The target is hydroxyquinol 1,2-dioxygenase from Acinetobacter, and the sequence shown may be just one domain of it.

Target sequence: MTAYTTKFGSLKDYEKGSIQIVQGEATNYAFSNVFEVAEHATAYDKIVVGLNQKYVIETVRAEGQSVWYTASHDEFVVVMDGEVRVDFLKLKSTVNVEIEGTQLAGELPDGTPMGYVVLKKGHQAILPAGSAYRFEANDPSVLLIQTIKGPLSLEKWSEICLK

Starting sequence of the 83-residue minibinder: HITLSESLSDLEKEFEKLQEKAKKGEVSNAELIFFLFALMDFFRRLFISPDEDGLSDEEFNDLFDRAQDLMSDFVDLFSEVNR

Folding the sequences together gives this model.
Amino acid sequence: MTAYTTKFGSLKDYEKGSIQIVQGEATNYAFSNVFEVAEHATAYDKIVVGLNQKYVIETVRAEGQSVWYTASHDEFVVVMDGEVRVDFLKLKSTVNVEIEGTQLAGELPDGTPMGYVVLKKGHQAILPAGSAYRFEANDPSVLLIQTIKGPLSLEKWSEICLK
Amino acid sequence: HITLSESLSDLEKEFEKLQEKAKKGEVSNAELIFFLFALMDFFRRLFISPDEDGLSDEEFNDLFDRAQDLMSDFVDLFSEVNR
């Protein structure tokens, strides 16, 4: 068990843009190089690097084709480095609302194609509730995804905050 | 309370402050992540609830183009700070 102390630069009661800074444990804030975290992670592992009362931001190394994901709420992605294709399906079935955050949509989600987008560094997309989406990257790329913390969110604070 | 136009203007001003702090080596990753949360929230409002502000198509496109420029500049700054 690794114990560490960090100096918080937290802004108490900061709620601009619906972000609320949570005063507390050092593990509640991102202090590491998100690119380095993504580089060292397994492709498509969703490593939490920031959070507020409502959302988390996860860093992801995109490389090759991901599985299909979905959520019962809107999610947001931005490309920090590289280039990624995102394919979309409009799901025929209601997404399970009892699961918060990103869910696996299965190998063959029951839905109709909604098209795709190609996102380059600095580009962003909404990942709409009720859709399934899949990433594909020919070269390693780094994504940040804003979502609600859920079963696919990996918290590795002791590993990322040691830097 | 705050319109989309006002919110984006505020974000643009906050980004200028981040750029100034970054020139001095004084910006933290926590500040960058918090700004990203705010900018992502702006995009969510713009795409999901634009009608609350009564935007014309031209106003929507202006806000979108400016927000995209801001995101691109922010990603560049984030990359520079974390190289």
């Amino acid at each position: 068990m690794t114990a560490y102390t960090t100096k918080f630069g937290s802004l108490k009661d900061y709620e601009k843009g619906s972000i609320q800074i949570v005063q507390g444990e050092a593990t509640n804030y991102a202090f590491s190089n998100v690119f380095e975290v993504a580089e060292h992670a397994t492709a498509y592992d969703k490593i939490v690097v920031g959070l507020n009362q409502k959302y988390v931001i996860e860093t992801v190394r995109a490389e090759g084709q991901s599985v299909w994901y979905t959520a019962s709420h809107d999610e947001f992605v931005v490309v920090m480095d590289g280039e990624v294709r995102v394919d979309f399906l409009k799901l025929k079935s209601t997404v399970n609302v009892e699961i918060e955050g990103t869910q696996l949509a299965g190998e063959l989600p029951d839905g109709t194609p909604m098209g795709y987008v190609v996102l380059k560094k600095g580009h962003q997309a909404i990942l709409p509730a009720g859709s399934a989406y899949r990433f594909e990257a020919n070269d390693p790329s780094v994504l940040l995804i804003q979502t609600i913390k859920g079963p696919l969110s990996l918290e590795k604070w002791s590993e990322i905050c040691l830097k | 309370h705050i319109t989309l136009s006002e919110s984006l203007s505020d974000l643009e001003k906050e980004f200028e402050k981040l750029q100034e702090k970054a020139k001095k080596g004084e910006v933290s990753n926590a500040e960058l992540i918090f700004f990203l949360f705010a900018l992502m929230d702006f995009f969510r409002r713009l795409f999901i609830s634009p009608d609350e502000d009564g935007l014309s198509d031209e106003e929507f496109n202006d806000l979108f183009d400016r927000a995209q420029d801001l995101m691109s500049d922010f990603v560049d700054l984030f990359s520079e700070v974390n190289r």

The site is largely a face of target strands, with hydrophobic residues such as Ile57, Phe76, Val78 and Met80 alongside polar Gln124 and Gln146. Adjoining loops carry Asp74 and Lys121. The binder meets this surface with helices 2 and 3.

All structures and outcomes here come from computation, and none from experiment. Each variant is built on, and compared with, the best design so far, called the parent.

## Variant 1: F34D + Q68S + S79D

If F34D + Q68S + S79D goes ahead, the parent is predicted to remain the better binder. In helix 3, Gln68 hydrogen-bonds to the target's Gln124 and Gly122 backbone, and the shorter serine loses both bonds. Binder Asp79 gains a salt bridge to target Lys121, Asp34 gives up a marginal contact, and the pose shifts. The lost bonds plausibly outweigh the new bridge.

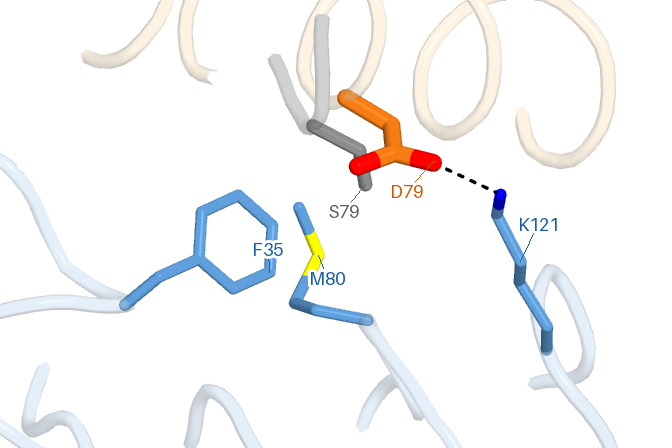
S79D beside target Phe35, Met80 and Lys121, with the old side chain gray, the new one orange and target residues blue. Each close-up shows one of several predicted models, with close polar atoms joined by dashes; a bond that most other predictions lack is treated as absent in the text.

## Variant 2: I48R + F64H

The binder is changed by I48R + F64H, and predicted binding is enhanced. In helix 2, Ile48 rests against the target's Asp74, offering nothing to its charge, whereas arginine forms a salt bridge. Position 64 only grazes target Gln124 with either side chain. The bridge is the likelier cause, though neither change is tested alone. This variant becomes the parent.

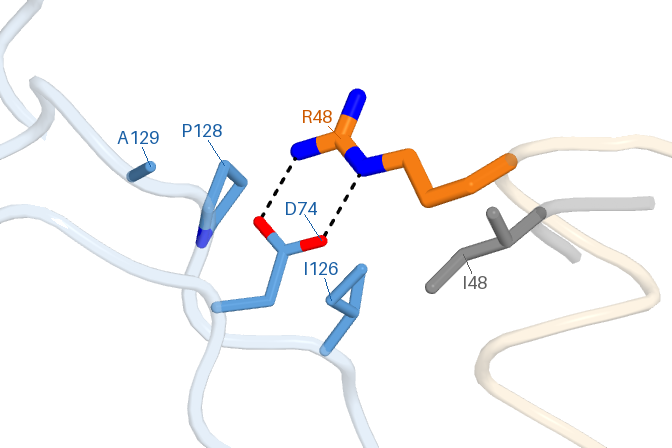
I48R near target Asp74, Ile126, Pro128 and Ala129.

## Variant 3: R48H + V75Y

Carrying R48H + V75Y, the binder is predicted to be severely impaired. No reliable pose emerges, so only the old contacts offer clues. Histidine, short and mostly neutral, is a poor substitute in the bridge to target Asp74. Tyrosine may be too large for the spot where Val75, in helix 3, meets target Met80, Lys121 and Gly122.

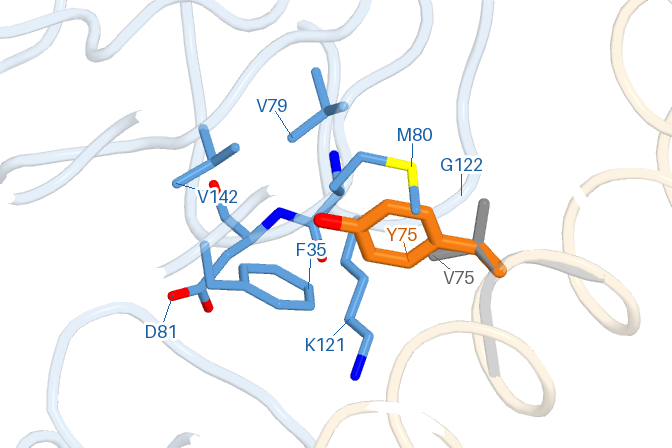
V75Y laid onto the parent's pose, near target Met80, Lys121 and Gly122.

## Variant 4: I33A + D41E + E80M

With I33A + D41E + E80M, the variant is expected to roughly match the parent. Binder position 33 trades target Ala30 for Phe31, position 41 stays marginal, and position 80 loses target Phe8. The pose shifts and other contacts come and go, suggesting that these side chains are peripheral. The parent stays.

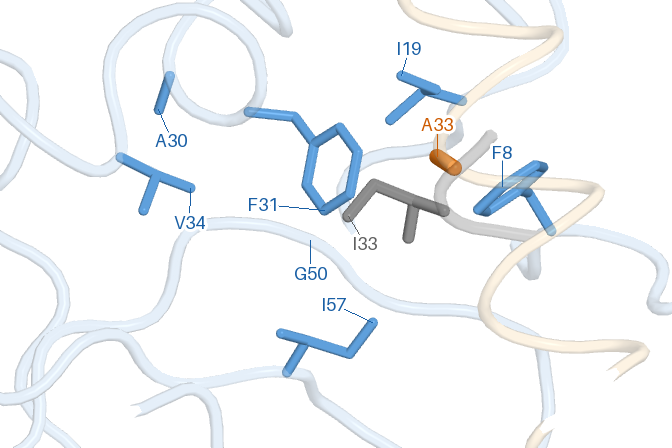
I33A near target Ala30 and Phe31.

## Variant 5: L36A + M71F

The changes L36A + M71F lead to weaker predicted binding. Leu36, in helix 2, sits against target Ile57, Val78 and Leu144, while alanine scarcely reaches Ile57. In helix 3, Phe71 keeps methionine's partners and adds target Phe76. Either a gap at 36 or a rigid ring at 71 could be responsible.

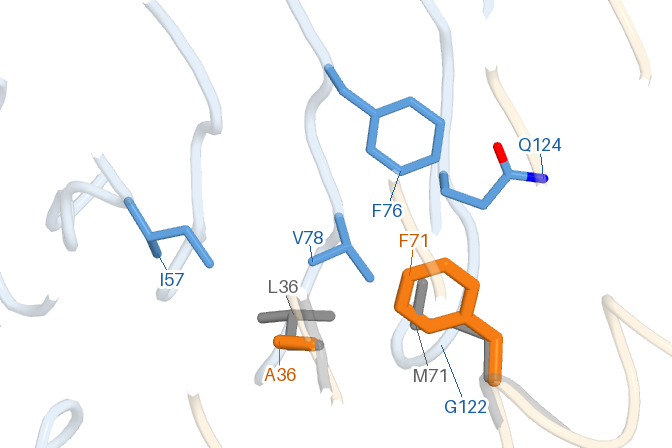
M71F and L36A near target Ile57, Phe76 and Val78, with the old binder laid onto the new pose.

## Variant 6: N29V + F34V

Carrying N29V + F34V, the binder is essentially unchanged in predicted binding. In helix 2, Val29 loosens the contact with target Ser32, and Val34 touches target Thr27 instead of Asn28 and Asn52. Binder Asn82 gains a hydrogen bond to the target backbone, which may offset any loss. The parent is retained.

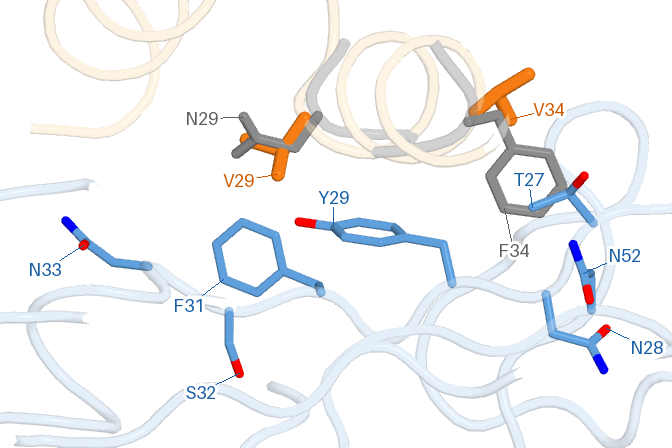
N29V and F34V near target Thr27, Asn28, Ser32 and Asn52.

## Variant 7: F37R + F43M + R83N

If F37R + F43M + R83N goes ahead, the parent is predicted to bind far better. Phe37, in helix 2, nestles among target Gly50, Leu51, Asn52, Tyr55, Val56, Ile57 and Gln146. Arginine retains only Tyr55. Binder Met43 also loses target Phe76, and terminal Asn83 makes little contact. Putting a charge in the ring's largely nonpolar seat is probably the main cost.

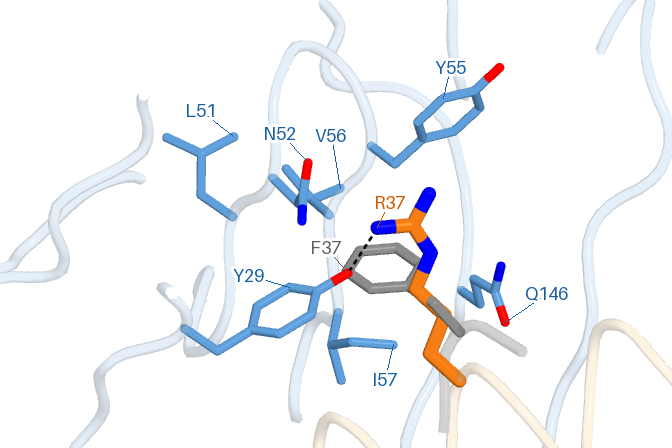
F37R among target Leu51, Asn52, Tyr55, Val56, Ile57 and Gln146.

## Variant 8: L36A + H64M

The binder is changed by L36A + H64M, with no net effect on computed binding, so the parent stays. Ala36 again loses its packing, and Met64 has no lasting contact. Binder Met40 picks up target Ile57, and binder Asp41 hydrogen-bonds to target Gln146, perhaps compensating. That alanine is tolerated here casts suspicion on M71F in variant 5.

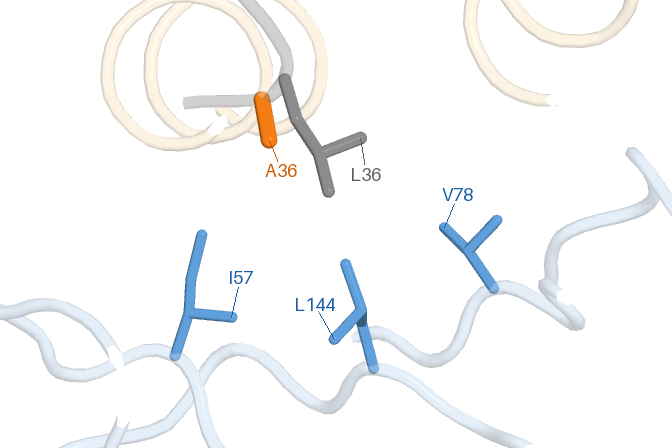
L36A near target Ile57, Val78 and Leu144.

## Variant 9: F37H + R44E

Carrying F37H + R44E, the binder is impaired in predicted binding. His37 keeps much of phenylalanine's packing and hydrogen-bonds to target Gln146, but loses Gly50 and Leu51. Further along helix 2, Glu44 gives up arginine's contacts and brings a negative charge close to target Asp74. Both poorer filling and repulsion may contribute.

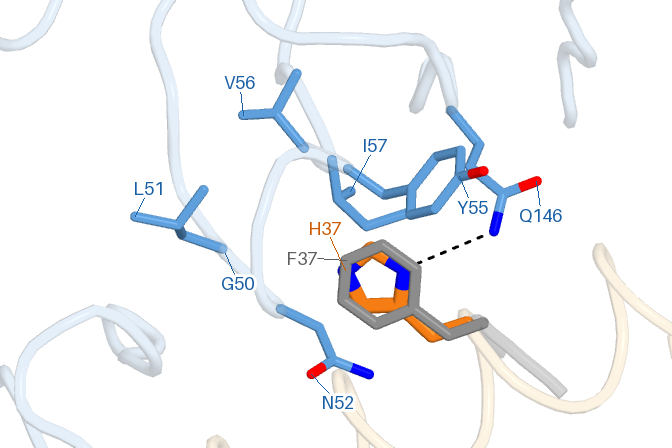
F37H among target Gly50, Leu51, Tyr55, Ile57 and Gln146.

## Variant 10: R48M + S79E

With R48M + S79E, the parent is expected to keep the advantage. Binder Met48 lies against target Asp74 and Ile126 but cannot form a salt bridge. Binder Glu79 pairs with target Lys121, yet also approaches the negative Asp81, and serine's contacts with Phe8 and Gly9 disappear. The new charge pair appears to be inadequate compensation.

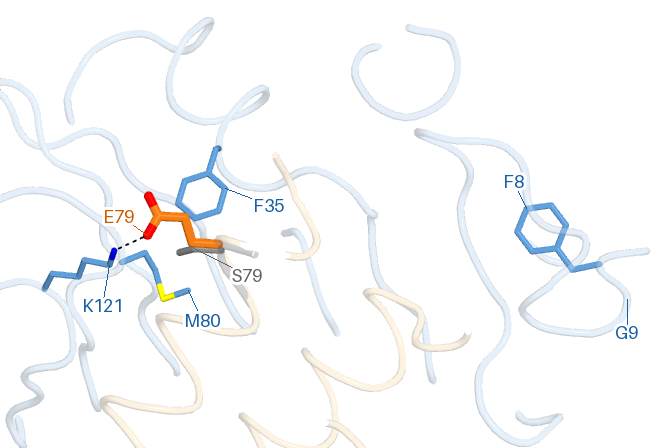
S79E near target Phe8, Gly9, Met80 and Lys121.

## Variant 11: F34D + R44I + F47A

The changes F34D + R44I + F47A enhance predicted binding. In helix 2, Ile44 gives up arginine's contact with target Tyr55 and hydrogen bond to Gln146, and packs against Phe76 and Ile126. Ala47 largely withdraws from Ile126, while Asp34 makes no lasting contact. Isoleucine may suit this hydrophobic patch, with alanine making room, although the contributions cannot be separated. Binder Gln68 also regains its hydrogen bond to target Gln124. All three changes pass into the new parent.

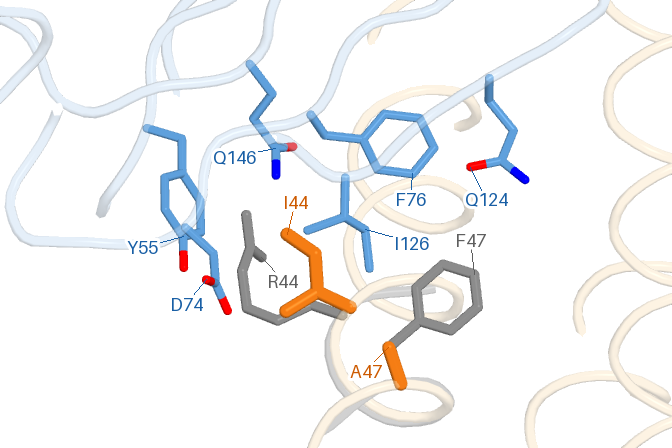
R44I and F47A near target Tyr55, Phe76, Ile126 and Gln146.

## Variant 12: F35Y + Q68E + F78L

Carrying F35Y + Q68E + F78L, the binder is predicted to bind less well. Binder position 35 stays clear of the target. Glu68, whose side chain cannot donate a hydrogen bond, loses the links to target Gly122 and Gln124. Binder Leu78 keeps target Met80 but exchanges Val34 and Phe35 for Phe31 as the pose shifts. Either helix 3 change could explain the decline.

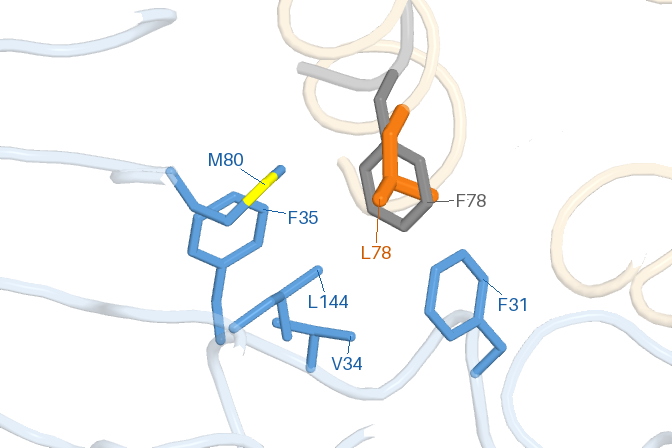
F78L near target Phe31, Val34, Phe35 and Met80.

## Variant 13: D41S + V75I + R83I

If D41S + V75I + R83I goes ahead, the parent is predicted to be much the better binder. Binder Ser41 loses little, but Ile83 forfeits a salt bridge to target Asp81. Binder Ile75 adds target Val78 to valine's contacts, yet the pose shifts and binder Phe37 slips off target Gly50 and Leu51. Even slight extra bulk at 75 may unseat the binder.

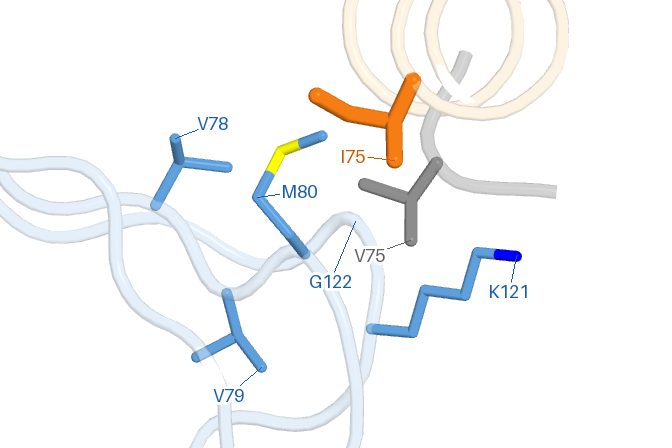
V75I near target Val78, Met80, Lys121 and Gly122.

## Variant 14: L36Y + S79L

The binder is changed by L36Y + S79L, and a large loss of predicted binding follows. Binder Tyr36 reaches target Phe76 and Val78 but leaves Leu144, while binder Leu79 presses against target Phe35 and Lys121. The pose moves, and binder Phe37 again loses target Gly50 and Leu51. The larger side chains seem to gain local contacts at the expense of overall fit.

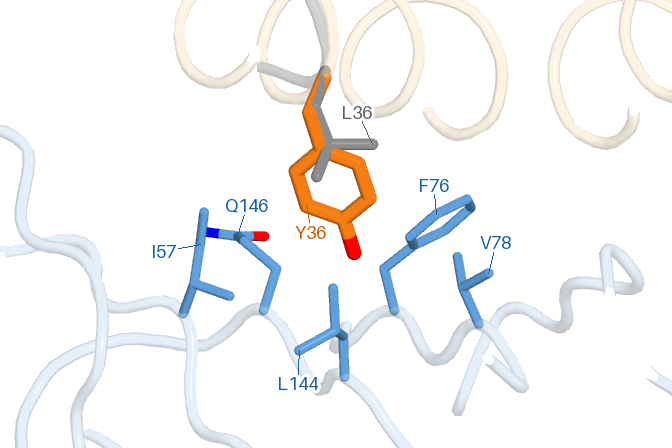
L36Y near target Ile57, Phe76, Val78 and Leu144, with the old binder laid onto the new pose.

## Variant 15: F60Y + S79T

Carrying F60Y + S79T, the binder is about level with the parent in predicted binding. In helix 3, neither ring at 60 engages the target, and Thr79 settles against target Phe35. A small, neutral residue appears acceptable at 79, and the mild result suggests little advantage over serine. The parent stays.

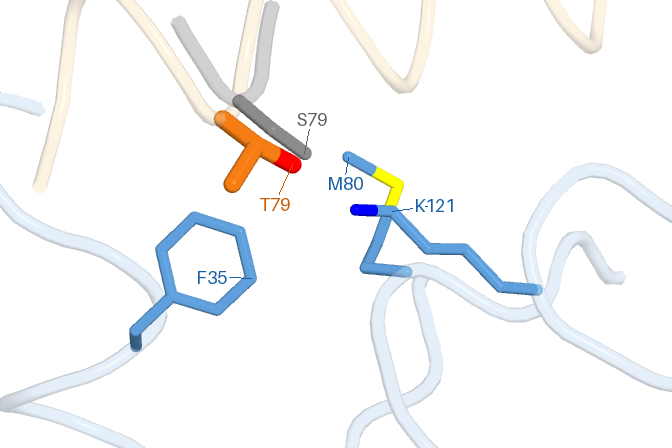
S79T beside target Phe35, Met80 and Lys121.

## Variant 16: V75M + D76E

With V75M + D76E, the variant is expected to fall far behind the parent. No trustworthy pose is found, so the new contacts are unknown. Methionine may crowd valine's place beside target Met80 and Gly122, and lengthening binder Asp76 may disturb its salt bridge to target Lys121.

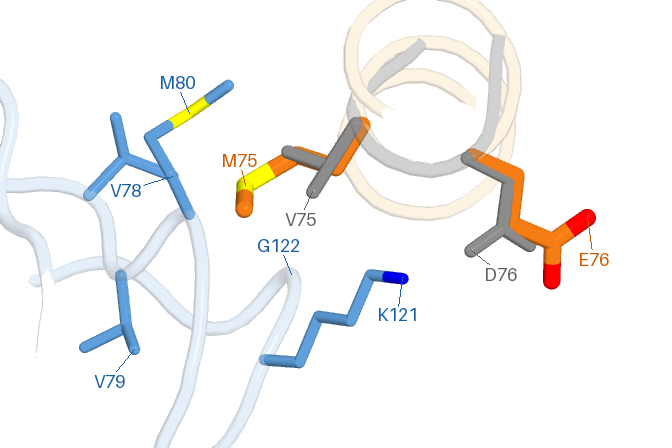
V75M and D76E laid onto the parent's pose, near target Met80, Lys121 and Gly122.

## The final design

The best design is variant 11, which carries F34D + R44I + F47A + I48R + F64H relative to the start. It is predicted to bind far better than the starting design, and its interface is modelled with confidence.

Final sequence: HITLSESLSDLEKEFEKLQEKAKKGEVSNAELIDFLFALMDFFIRLARSPDEDGLSDEEFNDLHDRAQDLMSDFVDLFSEVNR

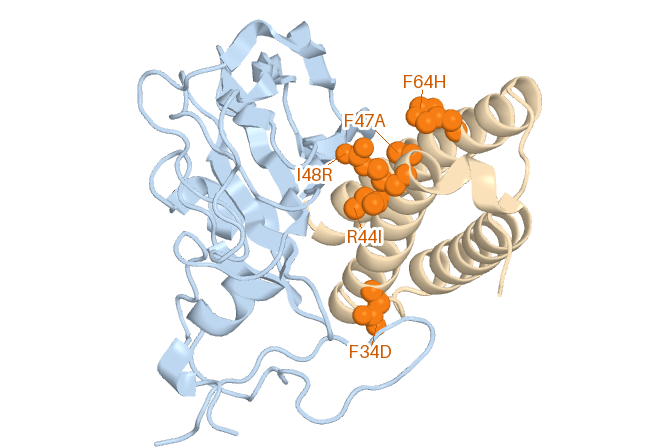
The final complex, with the target pale blue, the binder pale orange and side chains that differ from the start as orange spheres.

## What the target wants

Since the changes come in groups, the preferences at individual positions are inferences. On helix 2, the predictions favor phenylalanine at 37, seated beside target Leu51, Tyr55 and Ile57, with hydrophobic support from Met40 and Phe43. They also favor Ile44, accompanied by a small residue at 47, against target Phe76 and Ile126, and Arg48 opposite target Asp74. Position 36 accepts leucine and can tolerate alanine.

On helix 3, they favor Gln68 for hydrogen bonds to target Gly122 and Gln124, flexible Met71 over target Phe76 and Val78, compact Val75, and Phe78 against target Val34, Phe35 and Met80. Binder Asp76 and Arg83 complement target Lys121 and Asp81, respectively. Binder positions 34, 60 and 64 appear more permissive.

The predictions argue against polar or charged residues at 37, an acid near target Asp74, and giving up the polar contacts at 48 or 68. They also disfavor tyrosine at 36, bulky or acidic residues at 79, and anything larger than valine at 75.